Biochemist: A glutamate on one of the target's helices is met by a tyrosine and arginines from the nanobody. It belongs to a bacterial orotidine 5'-phosphate decarboxylase, an enzyme of pyrimidine synthesis.

The target sequence is MAKLVLALDFREREKLERILKEVEGAPIWVKVGLEAISAFGLSIISELKEKGFSVFVDMKLHDIPNTVESATRVITKIGADMLNVHCSGGKAMCSAAVFGAKDEVEKLGIKKPYVLGVTVLTSMGVEDLGAIGMRGTTRETVIRLASLGKEAGLDGIVSSAQEIKVLREYFGKDFVILTPGIRPLGNEINDQKRIATPSEAVKSGADFLVVGRPITAASSPKEAVNAILKEIEEAEKS

The starting nanobody is QVQLVESGGGLVQAEGSLRLSCLVSGDVSEDALMGWYRQAPGKQREFVARILSDTLINYADSVRGRFTISKDNSKKTLYLQMGSLQPEDTAVYYCRLIDDDDYWGQGTQVTVSS

Folding the sequences together gives this model.
């Protein structure tokens, strides 16, 4: 069953705590990225775990292999359930992350986190990719980078809704697809050209759905979470 | 609207060759994922080959080295060159295209006699 991931993109502790109180006890994942980690430090990961959440650490690691392995060990030890690395860092770097996670959990006797790849940032188009030496279409670049990541042992990738069907067909059922930018039907569309509803993303084959402002800016974040969980459940049944 | 029309199927003797074509009509992106699938009598539909670009091609293990997928964007046509055909290759072959949506052709019969 696909999982809901609440994006905790906050710099202010009070705003974070308000949302966490609203959604406490919900069977959801939470995501902390560069904004939250920069503001609150890595200790926020263990705080969220203690509150009962599964945690996606969205740092998009990109460094030489030894450094990424070491960072992955720290993130794994602190209790992350998912983390990601840039596929463009190369096969050796991605493999180092996979090894670091596996070795650390073996030593600690804990559950291995998902290690996902980042391919193309949602802000980048064909000209931006060309400027950094990536040839072909955005989709070709996504598939090449995802293929490299799979070869390195990554569990899956972060992908826009547009690519879910192609990725599922190309990589099969066991490849994890996490999709940001999901909005329930009826929510205002502000800065994304094409987004998917939870139902559409689930039916296309996504495993994790990242939702931010539709929950955090809702009049009742708790009710927004429950509605999305219901929509996911109904999409799985049909 | 997108339509896929397969052709080139037929009866062929073992060790023979066939070339399947799939003509695409309608508005599709040039980087649509295209492929061939087949369904033998009494079996589930199975993957045969897929192509995104000249450098992004996959084959099922059972056909690797014998079949070649290609496409001609100027003719909007997907091809499957099938060589060293065996009786177990007998199936209905389907063209598939995935863009924003998922499209299937009606299929073409390939029969390999011993």

What surrounds that glutamate?

Structural biologist: It is Glu169, held by the binder's Tyr37, Arg50 and Arg96. The largely helical site combines hydrophobic Ile143, Val166 and Tyr170 with charged Arg139, Glu140, Arg144 and Lys165. Numbering is sequential along each chain, without an antibody scheme; here, residues up to 102 are the binder's and those from 137 onward the target's. All structures and changes in binding are computed predictions, unconfirmed by measurement.

Biochemist: What happens with tyrosine in place of Asp101, a CDR3 residue that grazes Lys165?

Structural biologist: The design ranks about level with the start, which we keep. Tyrosine only brushes Lys165 and Arg194, so its ring apparently finds little to rest on.

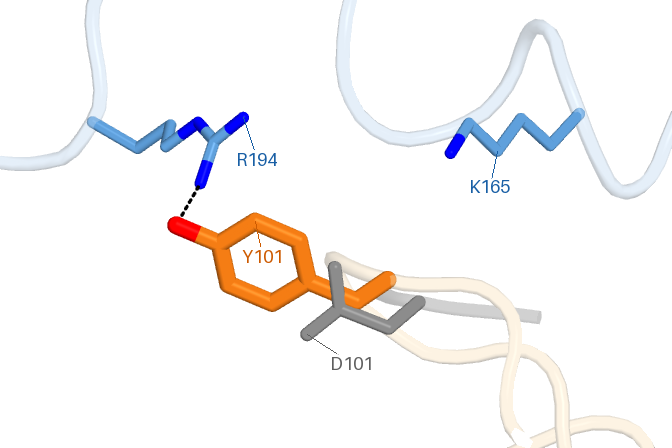
Tyrosine in place of Asp101 near Lys165 and Arg194, with the old side chain gray, the new one orange and target residues blue. Dashes in these pictures mark polar contacts in a single prediction; the description keeps to bonds found in a majority of the models.

Biochemist: In CDR2, Leu52 lies against Arg139, Glu140 and Ile143. What about lysine in its place?

Structural biologist: That is predicted to weaken binding greatly, and no reliable pose emerges. A positive charge probably sits badly between Arg139 and hydrophobic Ile143, despite the nearby glutamate.

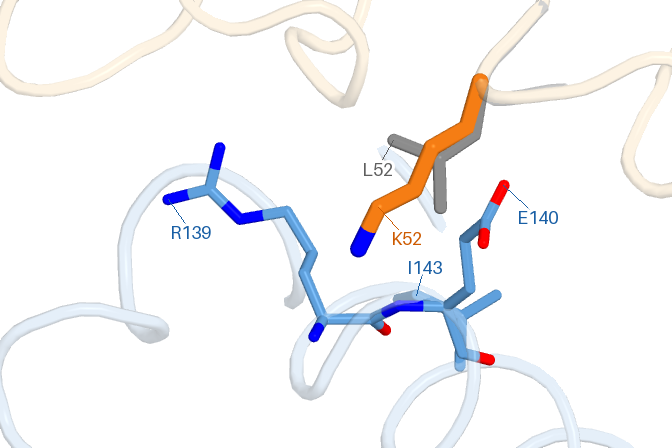
Lysine in place of Leu52, overlaid on the earlier pose beside Arg139, Glu140 and Ile143.

Biochemist: And asparagine in place of Asp99, the CDR3 residue that forms a salt bridge with Arg139?

Structural biologist: The ranking hardly moves, so the start remains the best design so far. Asparagine only skims Arg139, Gln162, Lys165 and Val166, and Asp100 loses its bridge to Arg194. A neutral group of similar shape seems adequate here.

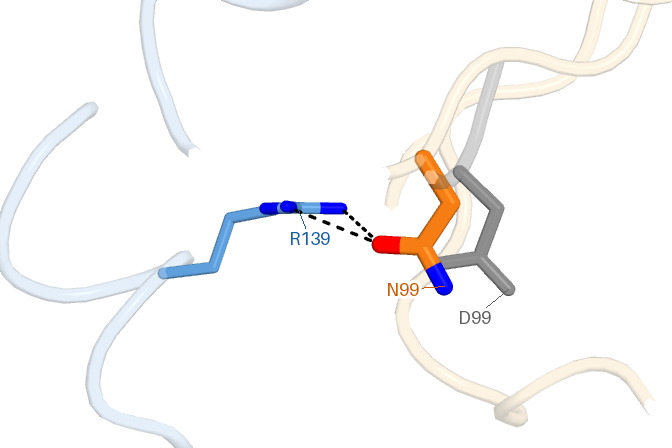
Asparagine in place of Asp99, beside Arg139.

Biochemist: In CDR1, Asp31 rests on Thr137 and Arg139, with a backbone hydrogen bond to the latter, while Leu33 covers Val166, Glu169 and Tyr170. Suppose we have glutamate in place of Asp31 and isoleucine in place of Leu33?

Structural biologist: The design is far inferior by the score, and its placement is uncertain. Extra length at 31 or branching near the backbone at 33 could spoil the fit; their effects cannot be separated.

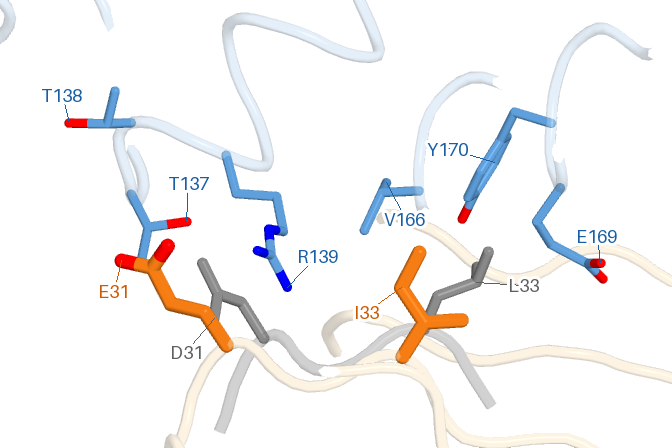
Glutamate in place of Asp31 and isoleucine in place of Leu33, with Thr137, Arg139, Val166, Glu169 and Tyr170.

Biochemist: Asp100 in CDR3 has a salt bridge to Arg194 and a backbone hydrogen bond to Lys165. How does leucine in its place fare?

Structural biologist: The modelled interface improves, making this the best design so far. Both polar contacts go, and leucine settles against Gln162. An exposed salt bridge often gains little over contact with water, so covering that surface may be worth more.

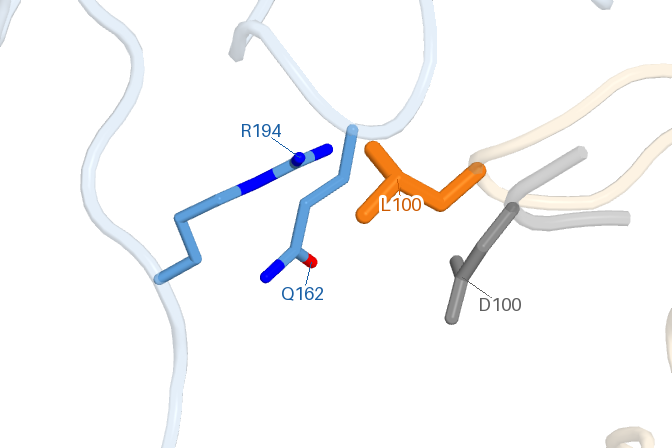
Leucine in place of Asp100, with Gln162 and Arg194.

Biochemist: With Leu100 kept, what about serine in place of Thr55 and glutamate in place of Ile98? The threonine, in CDR2, hydrogen-bonds to Arg144; the isoleucine, in CDR3, contacts Lys165, Val166 and Glu169.

Structural biologist: The pair ranks much worse, with no dependable pose. Glutamate would put a charge against Val166 and close to the like charge of Glu169, a plausible cause, though serine may contribute.

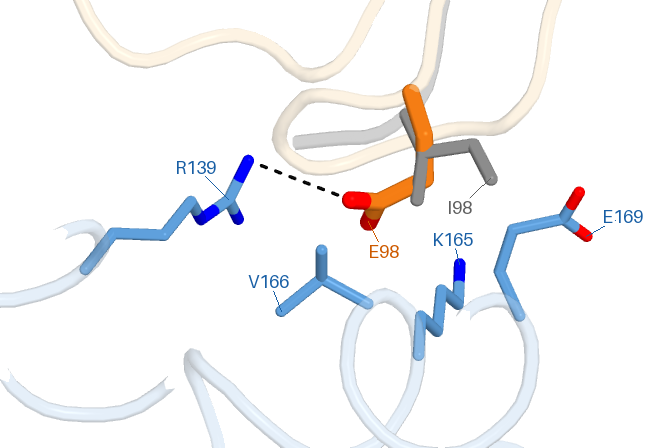
Glutamate in place of Ile98, with Arg139, Lys165, Val166 and Glu169.

Biochemist: Take valine in place of Leu33, over Val166, Glu169 and Tyr170, with tyrosine in place of Asp102, which scarcely reaches Lys165 from CDR3.

Structural biologist: They are about even by the score with the Leu100 design, which stays. Tyrosine leans on Lys165 and hydrogen-bonds to its backbone, and Asp101 gains a bridge to that lysine. However, valine misses Glu169, Arg50 loses its bridge there, and Leu52 leaves Ile143. Gains and losses may cancel.

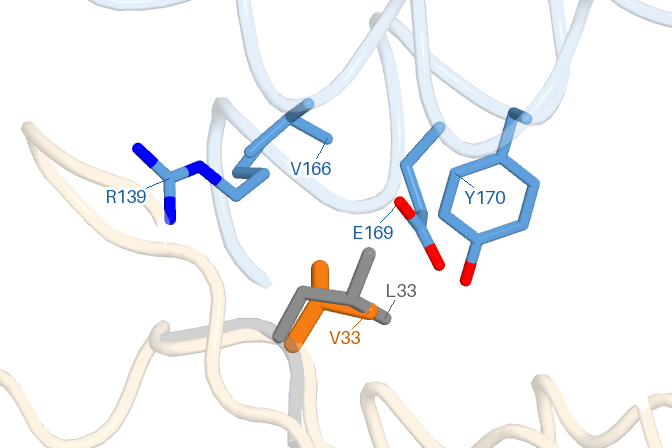
Valine in place of Leu33, with Arg139, Val166, Glu169 and Tyr170.

Biochemist: What of leucine in place of Asp99, the partner of Arg139?

Structural biologist: The modelled interaction gets much weaker. Leucine makes only glancing contact with Arg139, Gln162 and Lys165. Asparagine also gives up the bridge yet is tolerated, albeit alongside Asp100, so the trouble is probably a bulkier, nonpolar group in polar surroundings.

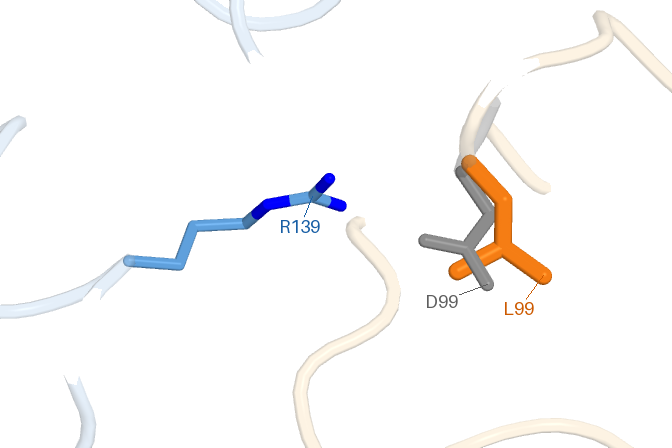
Leucine in place of Asp99, beside Arg139.

Biochemist: And proline in place of Leu52, by Arg139, Glu140 and Ile143, together with tyrosine in place of the salt-bridging Asp99?

Structural biologist: The modelled interface deteriorates sharply, leaving no trustworthy pose. Proline could distort CDR2, and tyrosine may be too large at 99. Either might be responsible.

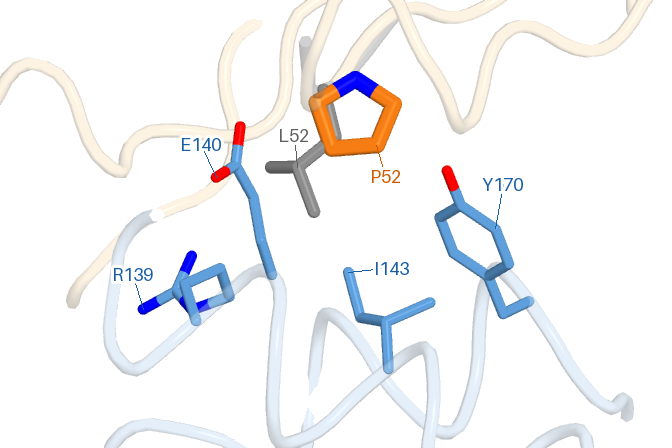
Proline in place of Leu52, with Arg139, Glu140, Ile143 and Tyr170.

Biochemist: Consider isoleucine in place of Leu33 and leucine in place of Ile98. Both original residues touch Val166 and Glu169, with Leu33 also on Tyr170 and Ile98 on Lys165.

Structural biologist: This design ranks far worse. Leu98 keeps the same partners, Ile33 loses Glu169, and Leu52 loses Ile143, while Asp31 gains a hydrogen bond to Thr137. Similar losses accompany the tolerated valine design, so contacts alone don't explain the drop.

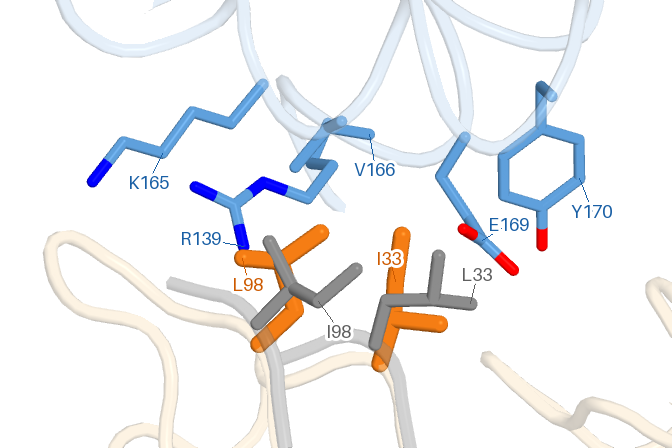
Leucine in place of Ile98 and isoleucine in place of Leu33, with Arg139, Lys165, Val166, Glu169 and Tyr170.

Biochemist: How about tyrosine in place of Asp31, on Thr137 and Arg139, plus phenylalanine in place of Leu52, on Arg139, Glu140 and Ile143?

Structural biologist: Predicted binding is much weaker, and the nanobody finds no convincing position. Both rings would lie near Arg139 and may crowd it, though neither is assessed alone.

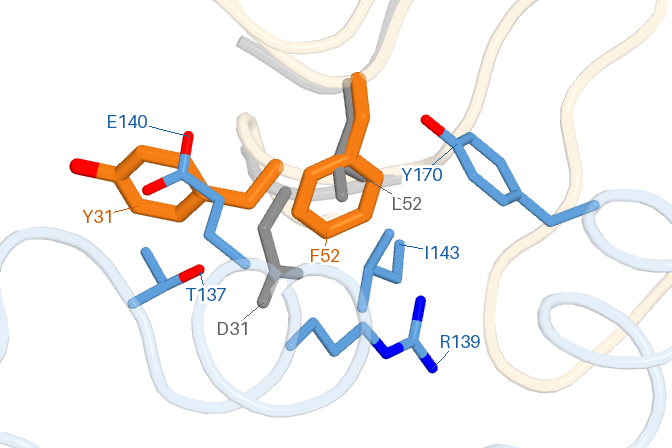
Phenylalanine in place of Leu52 and tyrosine in place of Asp31, with Thr137, Arg139, Glu140, Ile143 and Tyr170.

Biochemist: What does methionine in place of Leu33 do against Val166, Glu169 and Tyr170?

Structural biologist: It is inferior by the score to the Leu100 design. Methionine keeps those partners, and Asp101 even gains a bridge to Lys165, so the contacts offer no explanation. Fixing a more flexible chain in position may carry a cost.

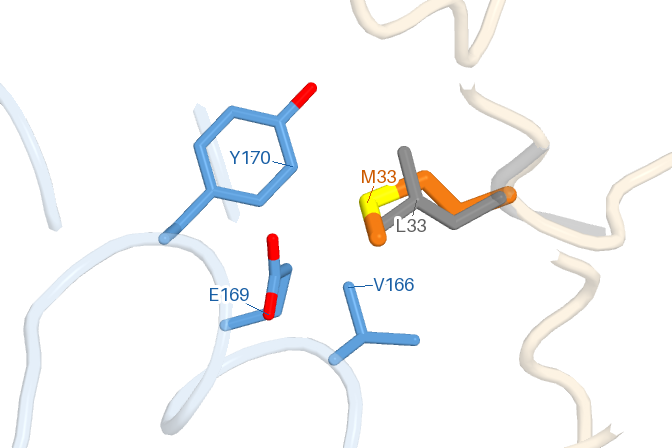
Methionine in place of Leu33, with Val166, Glu169 and Tyr170.

Biochemist: Now take isoleucine in place of Leu52, against Arg139, Glu140 and Ile143, and alanine in place of Asp102, at the fringe of Lys165.

Structural biologist: Together they are predicted to strengthen binding, and both enter the best design so far. Isoleucine nestles against Ile143 and Tyr170, while alanine remains peripheral. Asp31 gains a hydrogen bond to Thr137 and a bridge to Arg139, although Arg50 loses its bridge to Glu169. A better hydrophobic fit at 52 is plausible, but removing the charge at 102 may also count.

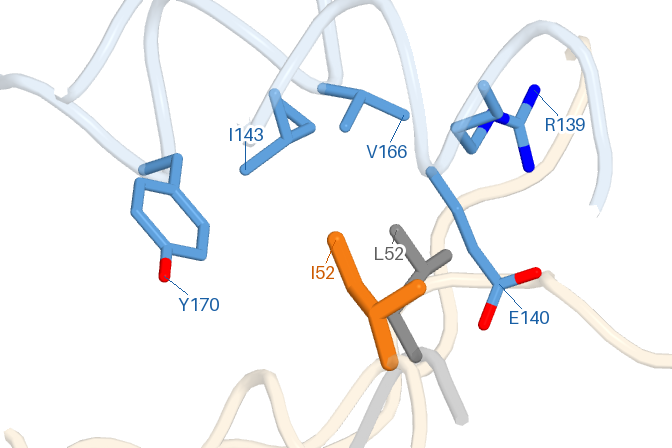
Isoleucine in place of Leu52, with Arg139, Glu140, Ile143, Val166 and Tyr170.

Biochemist: From there, what about threonine in place of Ile52, on Ile143 and Tyr170, and glutamate in place of Asp99, bridged to Arg139?

Structural biologist: The modelled interaction gets far weaker, so neither is kept. Threonine retains Ile143 but loses Tyr170, and glutamate fails to bridge to Arg139 despite its charge. A new hydrogen bond from Thr55 to Glu140 doesn't compensate. Lost hydrophobic cover and excess length could both matter.

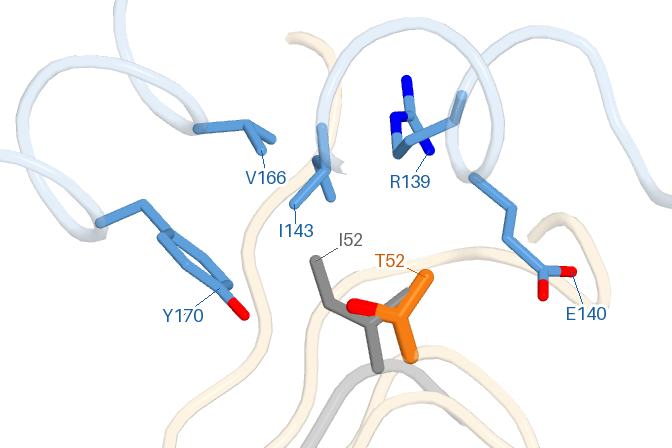
Threonine in place of Ile52, with Arg139, Glu140, Ile143, Val166 and Tyr170.

Biochemist: In the best design so far, Thr55 has no consistent target contact, and Asn58, also in CDR2, hydrogen-bonds to Tyr170. What happens with aspartate in place of Thr55 and glutamine in place of Asn58?

Structural biologist: The design ranks better, and both substitutions stay. Aspartate forms a salt bridge with Arg144, while the longer glutamine lies on Tyr170 and hydrogen-bonds to its backbone. Arg50 and Arg96 gain packing against Glu169, though Ser53 loses its hydrogen bond to Glu140. Matched charge and added reach may each help.

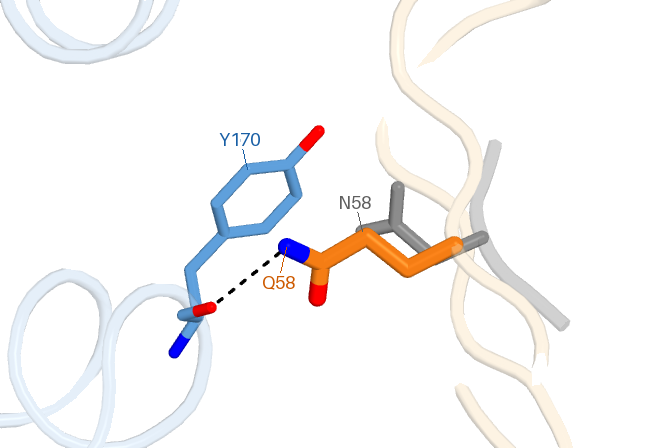
Glutamine in place of Asn58, beside Tyr170.

Biochemist: Which design comes out best overall?

Structural biologist: That one, carrying Ile52, Asp55, Gln58, Leu100 and Ala102. It ranks far better than the start, with a confidently predicted interface.

Its sequence is QVQLVESGGGLVQAEGSLRLSCLVSGDVSEDALMGWYRQAPGKQREFVARIISDDLIQYADSVRGRFTISKDNSKKTLYLQMGSLQPEDTAVYYCRLIDLDAYWGQGTQVTVSS

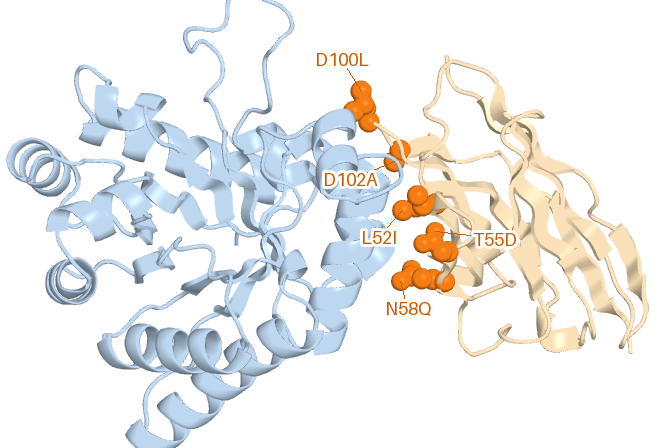
The final complex, with the target pale blue, the binder pale orange and side chains that differ from the start as orange spheres.

Biochemist: So what does this target want from a binder?

Structural biologist: The predictions favor closely fitted aliphatic side chains over its hydrophobic patch: Leu33 and Ile98 around Val166, and Ile52 and Leu56 on Ile143. Tyr37, Arg50 and Arg96 hold Glu169, although they are never varied. Around these, the favored design has short acids facing positive charges, with Asp31 and Asp99 at Arg139, Asp55 at Arg144 and Asp101 at Lys165. Gln58 meets Tyr170, and leucine outranks aspartate at 100, beside Gln162.

Positions 101 and 102 appear permissive, while 99 seems to need something short and polar. The predictions argue against lysine at 52, leucine at 99 and methionine at 33. On the less direct evidence of paired substitutions, they also discourage charge at 98, longer side chains at 31, rings or threonine at 52, and exchanging leucine and isoleucine between 33 and 98.